The target is a tail assembly chaperone from an unclassified member of the Caudoviricetes, the tailed phages.

Target sequence: MATKKADKLPPFSSLPGHELLAPPHSLRPSKRMRLTSVLEPFMGDTADDVNLLAVLADVMEALEDGGFVKDLDAWDKFYDDSDMEDIINLVMAYAGEAAGAKN

Starting binder, a 92-residue miniprotein: SLKKILEEISFEFLDLIDRLAPKSKHKRKLIRFFSKILKAIEFGIKNNISEEEFFKKLNKLFSDSGEDYSPLFAKNFKKFIEFFRKLRKEKA

A model of the two together, with the target as the first chain:
């Protein structure tokens, strides 16, 4: 019975669709910090009070505005081909690595 | 409570997107659209806008999307108003 998934987010680079996005720290710091700001209300104790889909949309917009999405048609296809959980995991893992990429 | 209603809205929207996506093939647009509706609800609650003003904002979101959504989406307009109404009551 696996222990660890409750403790960790999956690594971004292991998730389906990761190849459609530029590496989280390949763009200007201001773009990455925008992702941090968008994600911040979702983090911690306020997550229960936060509108999950509004945060998701803000992250998606930040990715698209920031130039992180190379091919919007492929990005649309990924959405259509994926379960909602996979989409949320990929987008939020990306934002989390951009915000928390301290390694 | 406010927290409870937000949880209800989130679950209902995620469930709707999962049910609609196999047929619509517009999942990115659905996510963006529902998220804009949730943002409009939050904005309206934060700024104490009237139900009528919320309804106008909701109609504008539909108009700006350029999509002729199914009767299922039209049915959900009423539900969006009800969510807003519930949140206003809980905030008070």
């Amino acid at each position: 019975m696996a222990t660890k998934k409750a403790d960790k987010l999956p690594p971004f680079s292991s998730l389906p669709g990761h190849e459609l996005l530029a590496p989280p720290h390949s763009l200007r710091p201001s773009k990455r910090m925008r992702l941090t700001s968008v994600l911040e209300p979702f983090m911690g104790d306020t997550a229960d009070d936060v509108n999950l889909l509004a945060v998701l949309a803000d992250v998606m917009e930040a990715l698209e505005d920031g130039g992180f999405v190379k091919d919007l048609d492929a990005w649309d296809k990924f959405y259509d081909d994926s379960d909602m959980e996979d989409i949320i995991n990929l987008v939020m893992a990306y934002a989390g690595e951009a915000a928390g990429a301290k390694n | 409570s406010l927290k409870k209603i937000l949880e209800e809205i989130s679950f209902e929207f995620l469930d709707l997107i999962d049910r609609l996506a196999p047929k619509s093939k517009h999942k990115r647009k659905l996510i963006r659209f529902f998220s804009k509706i949730l943002k409009a609800i939050e904005f309206g609650i934060k700024n104490n806008i009237s139900e009528e003003e919320f309804f106008k904002k909701l109609n504008k979101l539909f108009s700006d999307s350029g999509e002729d959504y199914s009767p299922l989406f039209a049915k959900n307009f009423k539900k969006f108003i009800e969510f807003f109404r519930k949140l206003r009551k809980e905030k008070a």

The target's site has a hydrophobic center that includes Leu53, Met60, Tyr79 and Met84. Around it lie acidic residues such as Asp58, Glu64 and Asp76, and a loop running from Thr46 to Asn51. All structures and outcomes here come from computation, and none has been measured. Each variant makes substitutions in the best binder so far, called the reference.

Problem. What follows from changing glutamate 7 to arginine in helix 1, with serine 35 to glycine and lysine 39 to arginine in helix 2?

Solution. Predicted affinity rises, and the variant becomes the reference. Arg39 keeps the salt bridge to target Asp58 and adds contact with target Ala54, while Gly35 eases away from target Leu53. Arg7 only grazes the acidic loop, but its charge may suit that neighborhood better. No single substitution can be credited.

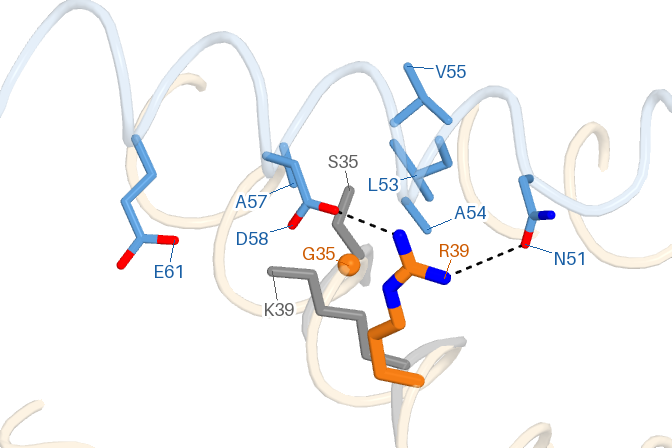
Lysine 39 to arginine and serine 35 to glycine near target Ala54 and Asp58, with old side chains gray, new ones orange and target residues blue. The close-ups each come from a single predicted structure, whose polar contacts are dashed; the description keeps to bonds found in a majority of the models.

Problem. How does the binder respond to histidine 26 to lysine, in the loop before helix 2, and leucine 38 to glutamate, within that helix?

Solution. The pair is expected to help and is carried forward. Leu38 rests against target Leu53 and Ala54, whereas Glu38 hydrogen-bonds to the backbone of target Leu52, Leu53 and Ala54. A carboxylate suits the exposed amides at the start of a helix, so this capping plausibly explains the gain. Binder position 26 only brushes target Asp80 either way.

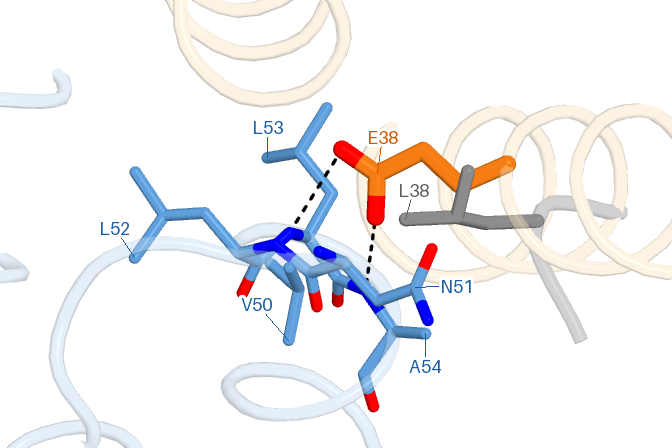
Leucine 38 to glutamate beside target Asn51, Leu52, Leu53 and Ala54.

Problem. What is the effect of leucine 14 to methionine in helix 1, together with glycine 35 to isoleucine?

Solution. Predicted affinity falls steeply, so the reference stands. Met14 keeps leucine's hydrophobic partners, and Ile35 presses on target Leu53 and Ala57. The added bulk may prevent a close fit, since binder Ile17 loses target Leu53, although the methionine could also contribute.

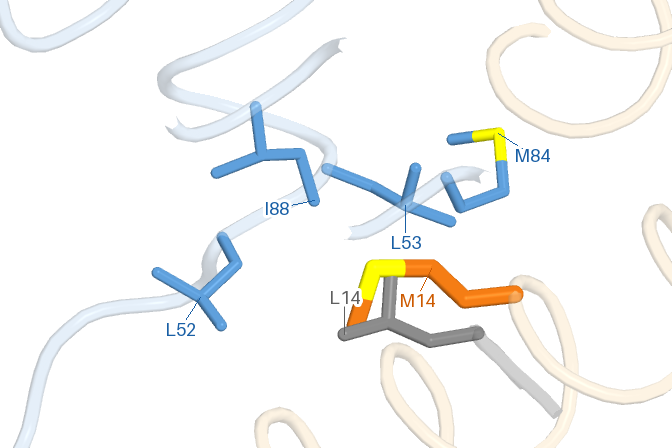
Leucine 14 to methionine among target Leu52, Leu53, Met84 and Ile88.

Problem. What happens with arginine 7 to alanine, plus arginine 28 to lysine and glutamate 38 to glycine in helix 2?

Solution. This variant is expected to hurt and is dropped. Ala7 gives up a salt bridge that the reference makes to target Asp49. Gly38 loses the helix cap, leaving a bond from its own backbone to target Asn51. Lys28 retains arginine's partners, making the other substitutions likelier causes.

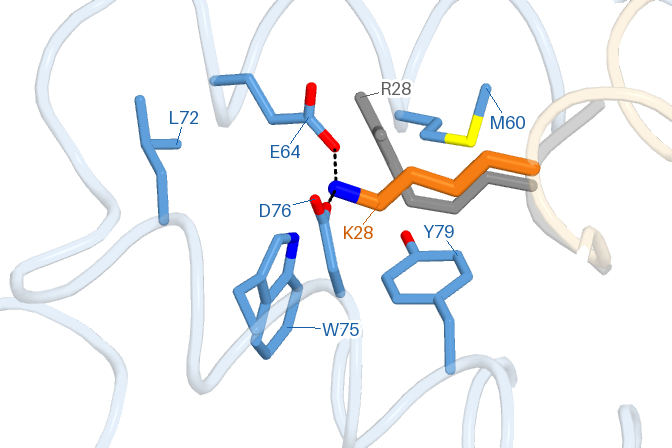
Arginine 28 to lysine near target Met60, Glu64, Asp76 and Tyr79.

Problem. How do glutamate 38 to phenylalanine and arginine 39 to tyrosine fare together?

Solution. They bring a large drop in predicted affinity, and neither is kept. Phe38 still lies against target Asn51 and Leu53 but cannot cap the helix, and Tyr39 forfeits the salt bridge to target Asp58. Aromatic surface seems a poor exchange for these polar bonds.

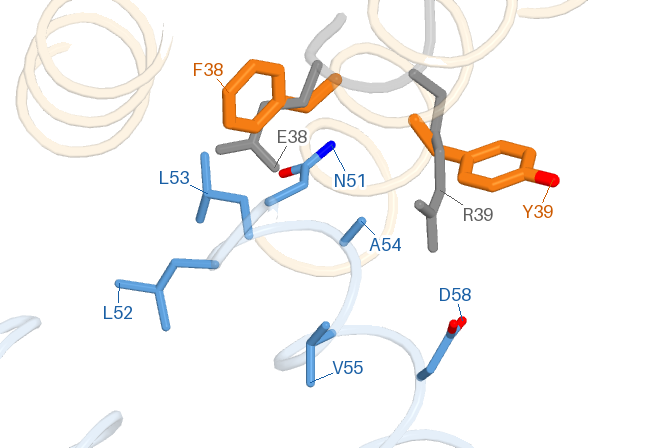
Glutamate 38 to phenylalanine and arginine 39 to tyrosine near target Asn51, Leu53 and Asp58.

Problem. A variant combines isoleucine 17 to methionine in helix 1, lysine 26 to tyrosine in the loop, and lysine 27 to leucine and arginine 32 to asparagine in helix 2. What results?

Solution. The set is expected to hurt badly and is discarded. The variant cannot be placed reliably on the target, so its contacts are unknown. In the reference, Lys27 hydrogen-bonds to the backbone of target Ser82, and Arg32 pairs with target Glu64. Removing positive charges beside an acidic surface may be part of the cost.

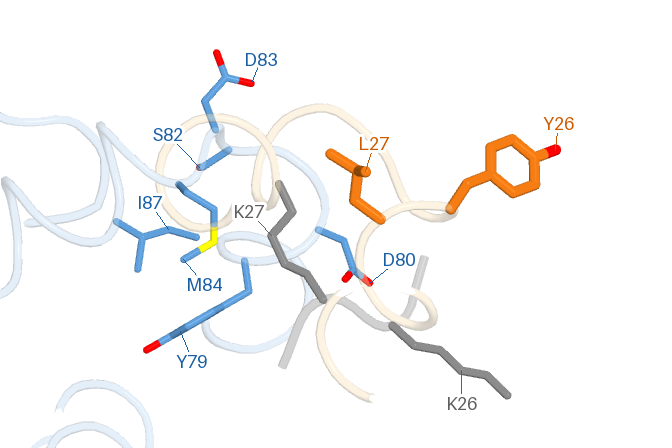
Lysine 27 to leucine and lysine 26 to tyrosine, overlaid on the reference pose near target Tyr79, Asp80 and Ser82.

Problem. What comes of aspartate 18 to valine in helix 1, with lysine 27 to tyrosine?

Solution. Predicted affinity falls sharply, leaving the reference in place. Asp18 hydrogen-bonds to the backbone of target Met84, despite the like charge of target Asp83 nearby, and valine cannot do so. Tyr27 trades bonds to target Asp80 and Ser82 for one to the backbone of target Tyr79. The lost bonds probably outweigh any relief from repulsion.

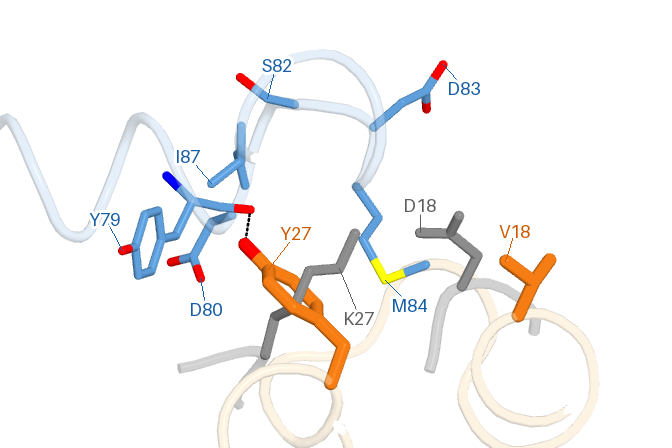
Lysine 27 to tyrosine and aspartate 18 to valine around target Tyr79, Asp83 and Met84.

Problem. What if lysine 25 to valine, in the loop, accompanies arginine 28 to lysine?

Solution. Predicted affinity rises, giving a new reference. Lys28 preserves the salt bridges to target Glu64 and Asp76 and the packing against target Met60 and Tyr79. Val25 has no lasting contact, where lysine skims target Asp80. These contacts do not explain the gain.

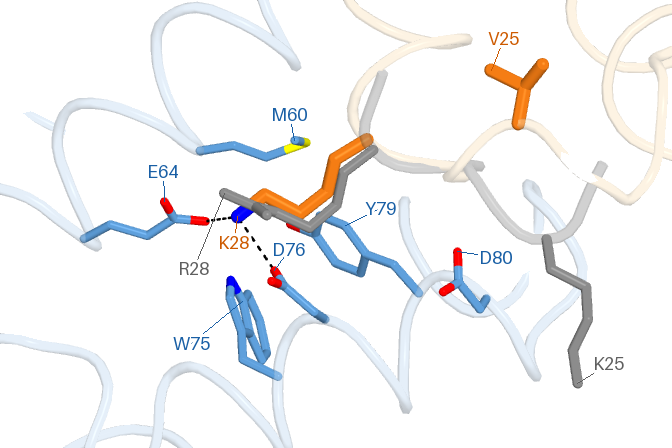
Arginine 28 to lysine and lysine 25 to valine with target Glu64, Asp76 and Asp80.

Problem. Consider arginine 7 to aspartate and serine 10 to valine in helix 1, with glycine 35 to alanine and glutamate 38 to phenylalanine. Which way does the prediction move?

Solution. Predicted affinity falls a long way, and the variant is set aside. Phe38 again removes the cap. Asp7 loses contact with target Asp49, perhaps through repulsion, and binder Leu14 parts from target Leu52 and Leu53. Closer contact between Ala35 and target Ala54 apparently cannot compensate.

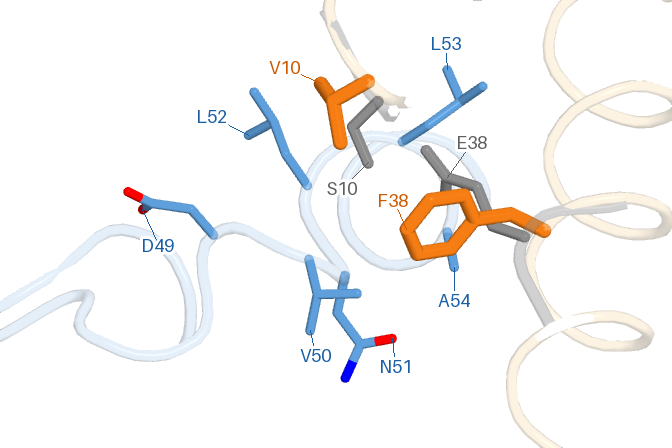
Glutamate 38 to phenylalanine and serine 10 to valine near target Val50, Asn51 and Leu52.

Problem. What is the result of leucine 6 to isoleucine and phenylalanine 13 to leucine in helix 1, with lysine 28 to glycine and glutamate 38 to glutamine?

Solution. Together they are expected to hurt greatly, so the reference holds. Gly28 loses the salt bridges to target Glu64 and Asp76. Gln38, though shaped like glutamate, makes no capping bonds, which hints that the charge matters. Leu13 keeps target Leu53, while Ile6 shifts from target Val50 to Asn51.

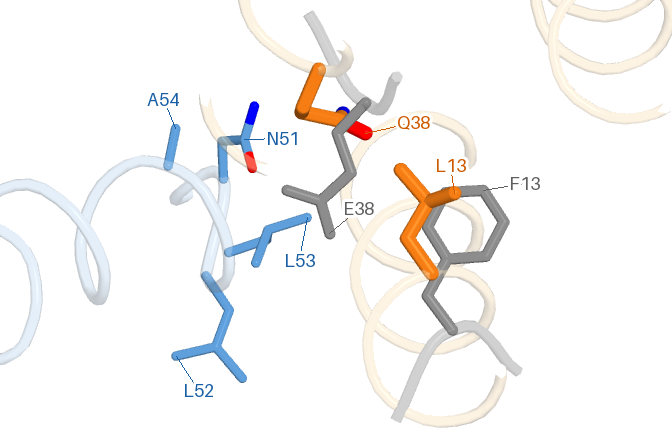
Glutamate 38 to glutamine and phenylalanine 13 to leucine beside target Asn51 and Leu53.

Problem. How does a variant do with aspartate 18 to glutamate, plus isoleucine 31 to tyrosine and glutamate 38 to tryptophan in helix 2?

Solution. Its predicted affinity is far lower, and it is not retained. No dependable bound arrangement emerges. The reference's Ile31 nestles among target Leu56, Ala57, Met60 and Met84, where tyrosine may not fit, and tryptophan lacks the capping carboxylate.

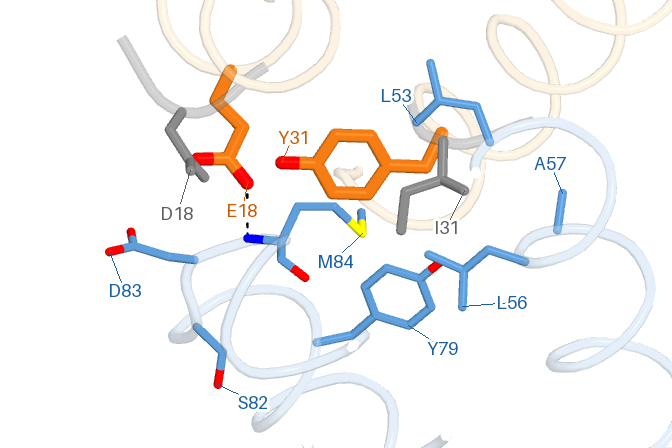
Isoleucine 31 to tyrosine and aspartate 18 to glutamate near target Leu56, Ala57 and Met84.

Problem. What about leucine 14 to glutamate, aspartate 18 to leucine and lysine 27 to glutamate?

Solution. These are expected to hurt severely, and the reference is unchanged. The variant's placement is uncertain, so only the old contacts offer clues. Glu14 would bring a charge against target Leu52, Leu53, Met84 and Ile88, Glu27 would face target Asp80, and Leu18 has no side-chain group for hydrogen bonding.

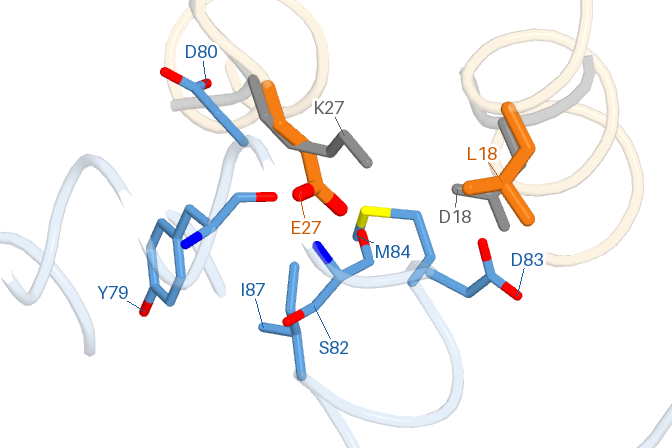
Lysine 27 to glutamate and aspartate 18 to leucine, overlaid on the reference pose near target Asp80, Asp83 and Met84.

Problem. Where do aspartate 18 to asparagine, lysine 28 to phenylalanine and, farther along helix 2, glutamate 42 to proline lead?

Solution. Predicted affinity falls heavily, and none is adopted. Asn18 keeps the bond to target Met84, but Phe28 cannot pair with target Glu64 or Asp76. Pro42 drops a hydrogen bond to target Asn51 and may distort its own helix. The helix 2 substitutions look the likelier causes.

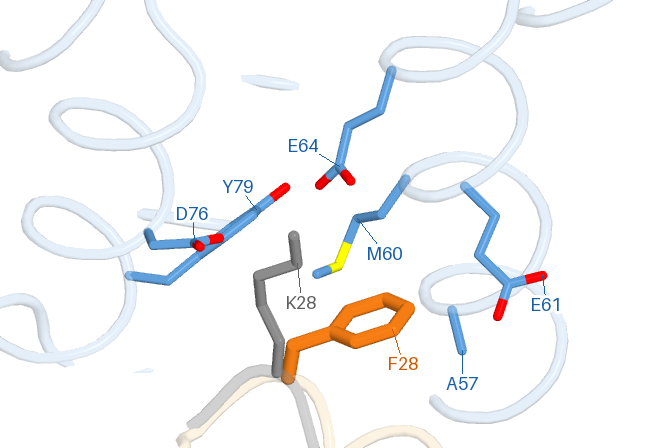
Lysine 28 to phenylalanine near target Met60, Glu64 and Asp76.

Problem. What do lysine 27 to serine and lysine 28 to tryptophan do?

Solution. A large loss of affinity is predicted, so both lysines stay. The variant has no trustworthy position on the target. In the reference, both lysines lie against target Tyr79 while making polar bonds nearby, and probably neither replacement offers that combination of reach and charge.

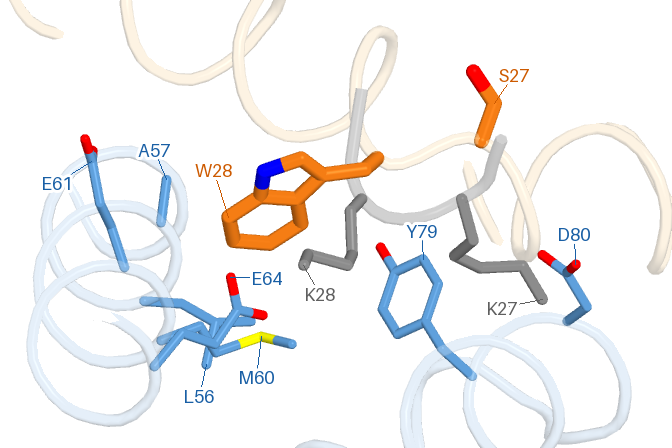
Lysine 28 to tryptophan and lysine 27 to serine near target Met60, Glu64, Tyr79 and Asp80.

Problem. Helix 1 receives lysine 3 to alanine, leucine 6 to glutamine and serine 10 to asparagine, while helix 2 receives glutamate 42 to serine. What is the outcome?

Solution. The combination is expected to help and becomes the reference. Where Ser10 makes only glancing contact, Asn10 hydrogen-bonds to the backbone of target Ala47 and Asp49. Gln6 reaches target Asp48 and Asp49 as well as Val50, Ala3 meets target Asp48, and Ser42 keeps the bond to target Asn51. Fuller engagement of this loop is a plausible reason.

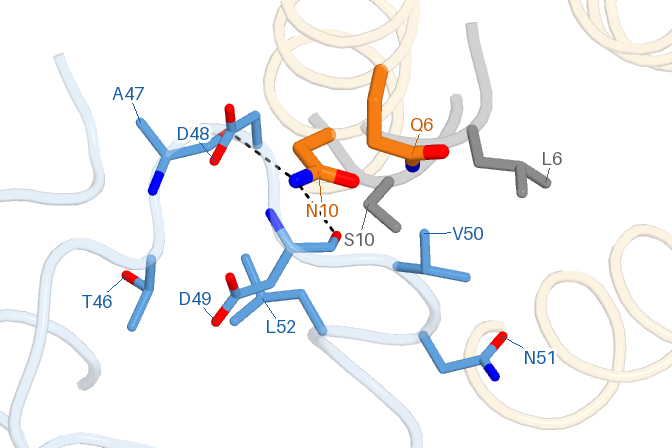
Serine 10 to asparagine and leucine 6 to glutamine along target Thr46 to Leu52.

Problem. How do phenylalanine 11 to isoleucine and phenylalanine 13 to isoleucine, both in helix 1, compare with the reference?

Solution. Predicted affinity falls, and the phenylalanines remain. Phe11 leans on target Met1, whereas Ile11 scarcely reaches target Ala2. Ile13 still meets target Leu53. The smaller, beta-branched side chains may cover less surface or favor the helix less.

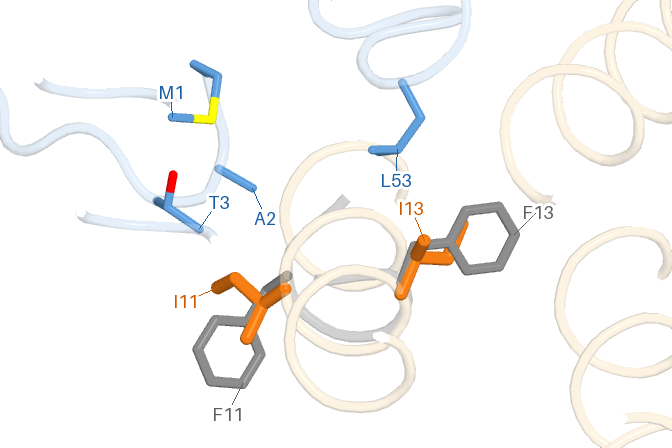
Phenylalanine 11 to isoleucine and phenylalanine 13 to isoleucine near target Met1, Ala2 and Leu53.

The best design overall is the reference that introduces Asn10, with predicted affinity far above that of the start. Its accumulated substitutions give Ala3, Gln6, Arg7, Asn10, Val25, Lys26, Lys28, Gly35, Glu38, Arg39 and Ser42.

Final sequence: SLAKIQREINFEFLDLIDRLAPKSVKKKKLIRFFGKIERAISFGIKNNISEEEFFKKLNKLFSDSGEDYSPLFAKNFKKFIEFFRKLRKEKA

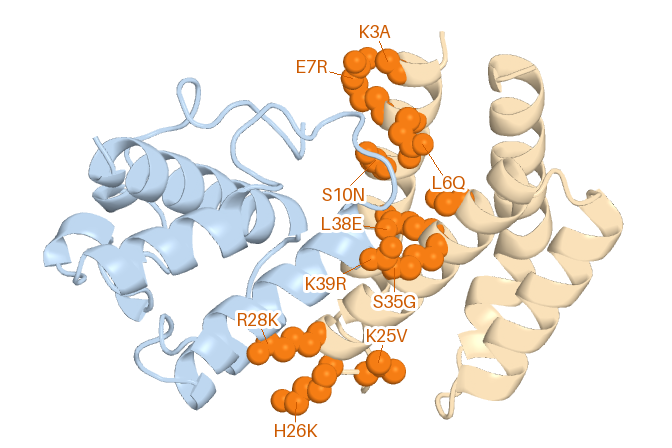
The final complex, with the target pale blue, the binder pale orange and side chains that differ from the start as orange spheres.

The predictions favor a binder that covers the target's hydrophobic center with nonpolar side chains, here Phe13, Leu14, Ile17, Ile31 and Phe34. They also favor polar groups that meet exposed target backbone: glutamate at binder position 38 to cap a helix, asparagine at 10, and the existing Asp18 and Lys27. Long, positive side chains at binder positions 7, 28 and 39 complement the acidic rim, with lysine and arginine making the same salt bridges at 28.

The predictions disfavor variants that replace the binder's Glu38, remove the positive charge at 27 or 28, put a charge at 14, add bulk at 31 or 35, or place proline at 42. Because every variant carries several substitutions, each of these preferences is an inference from combined changes.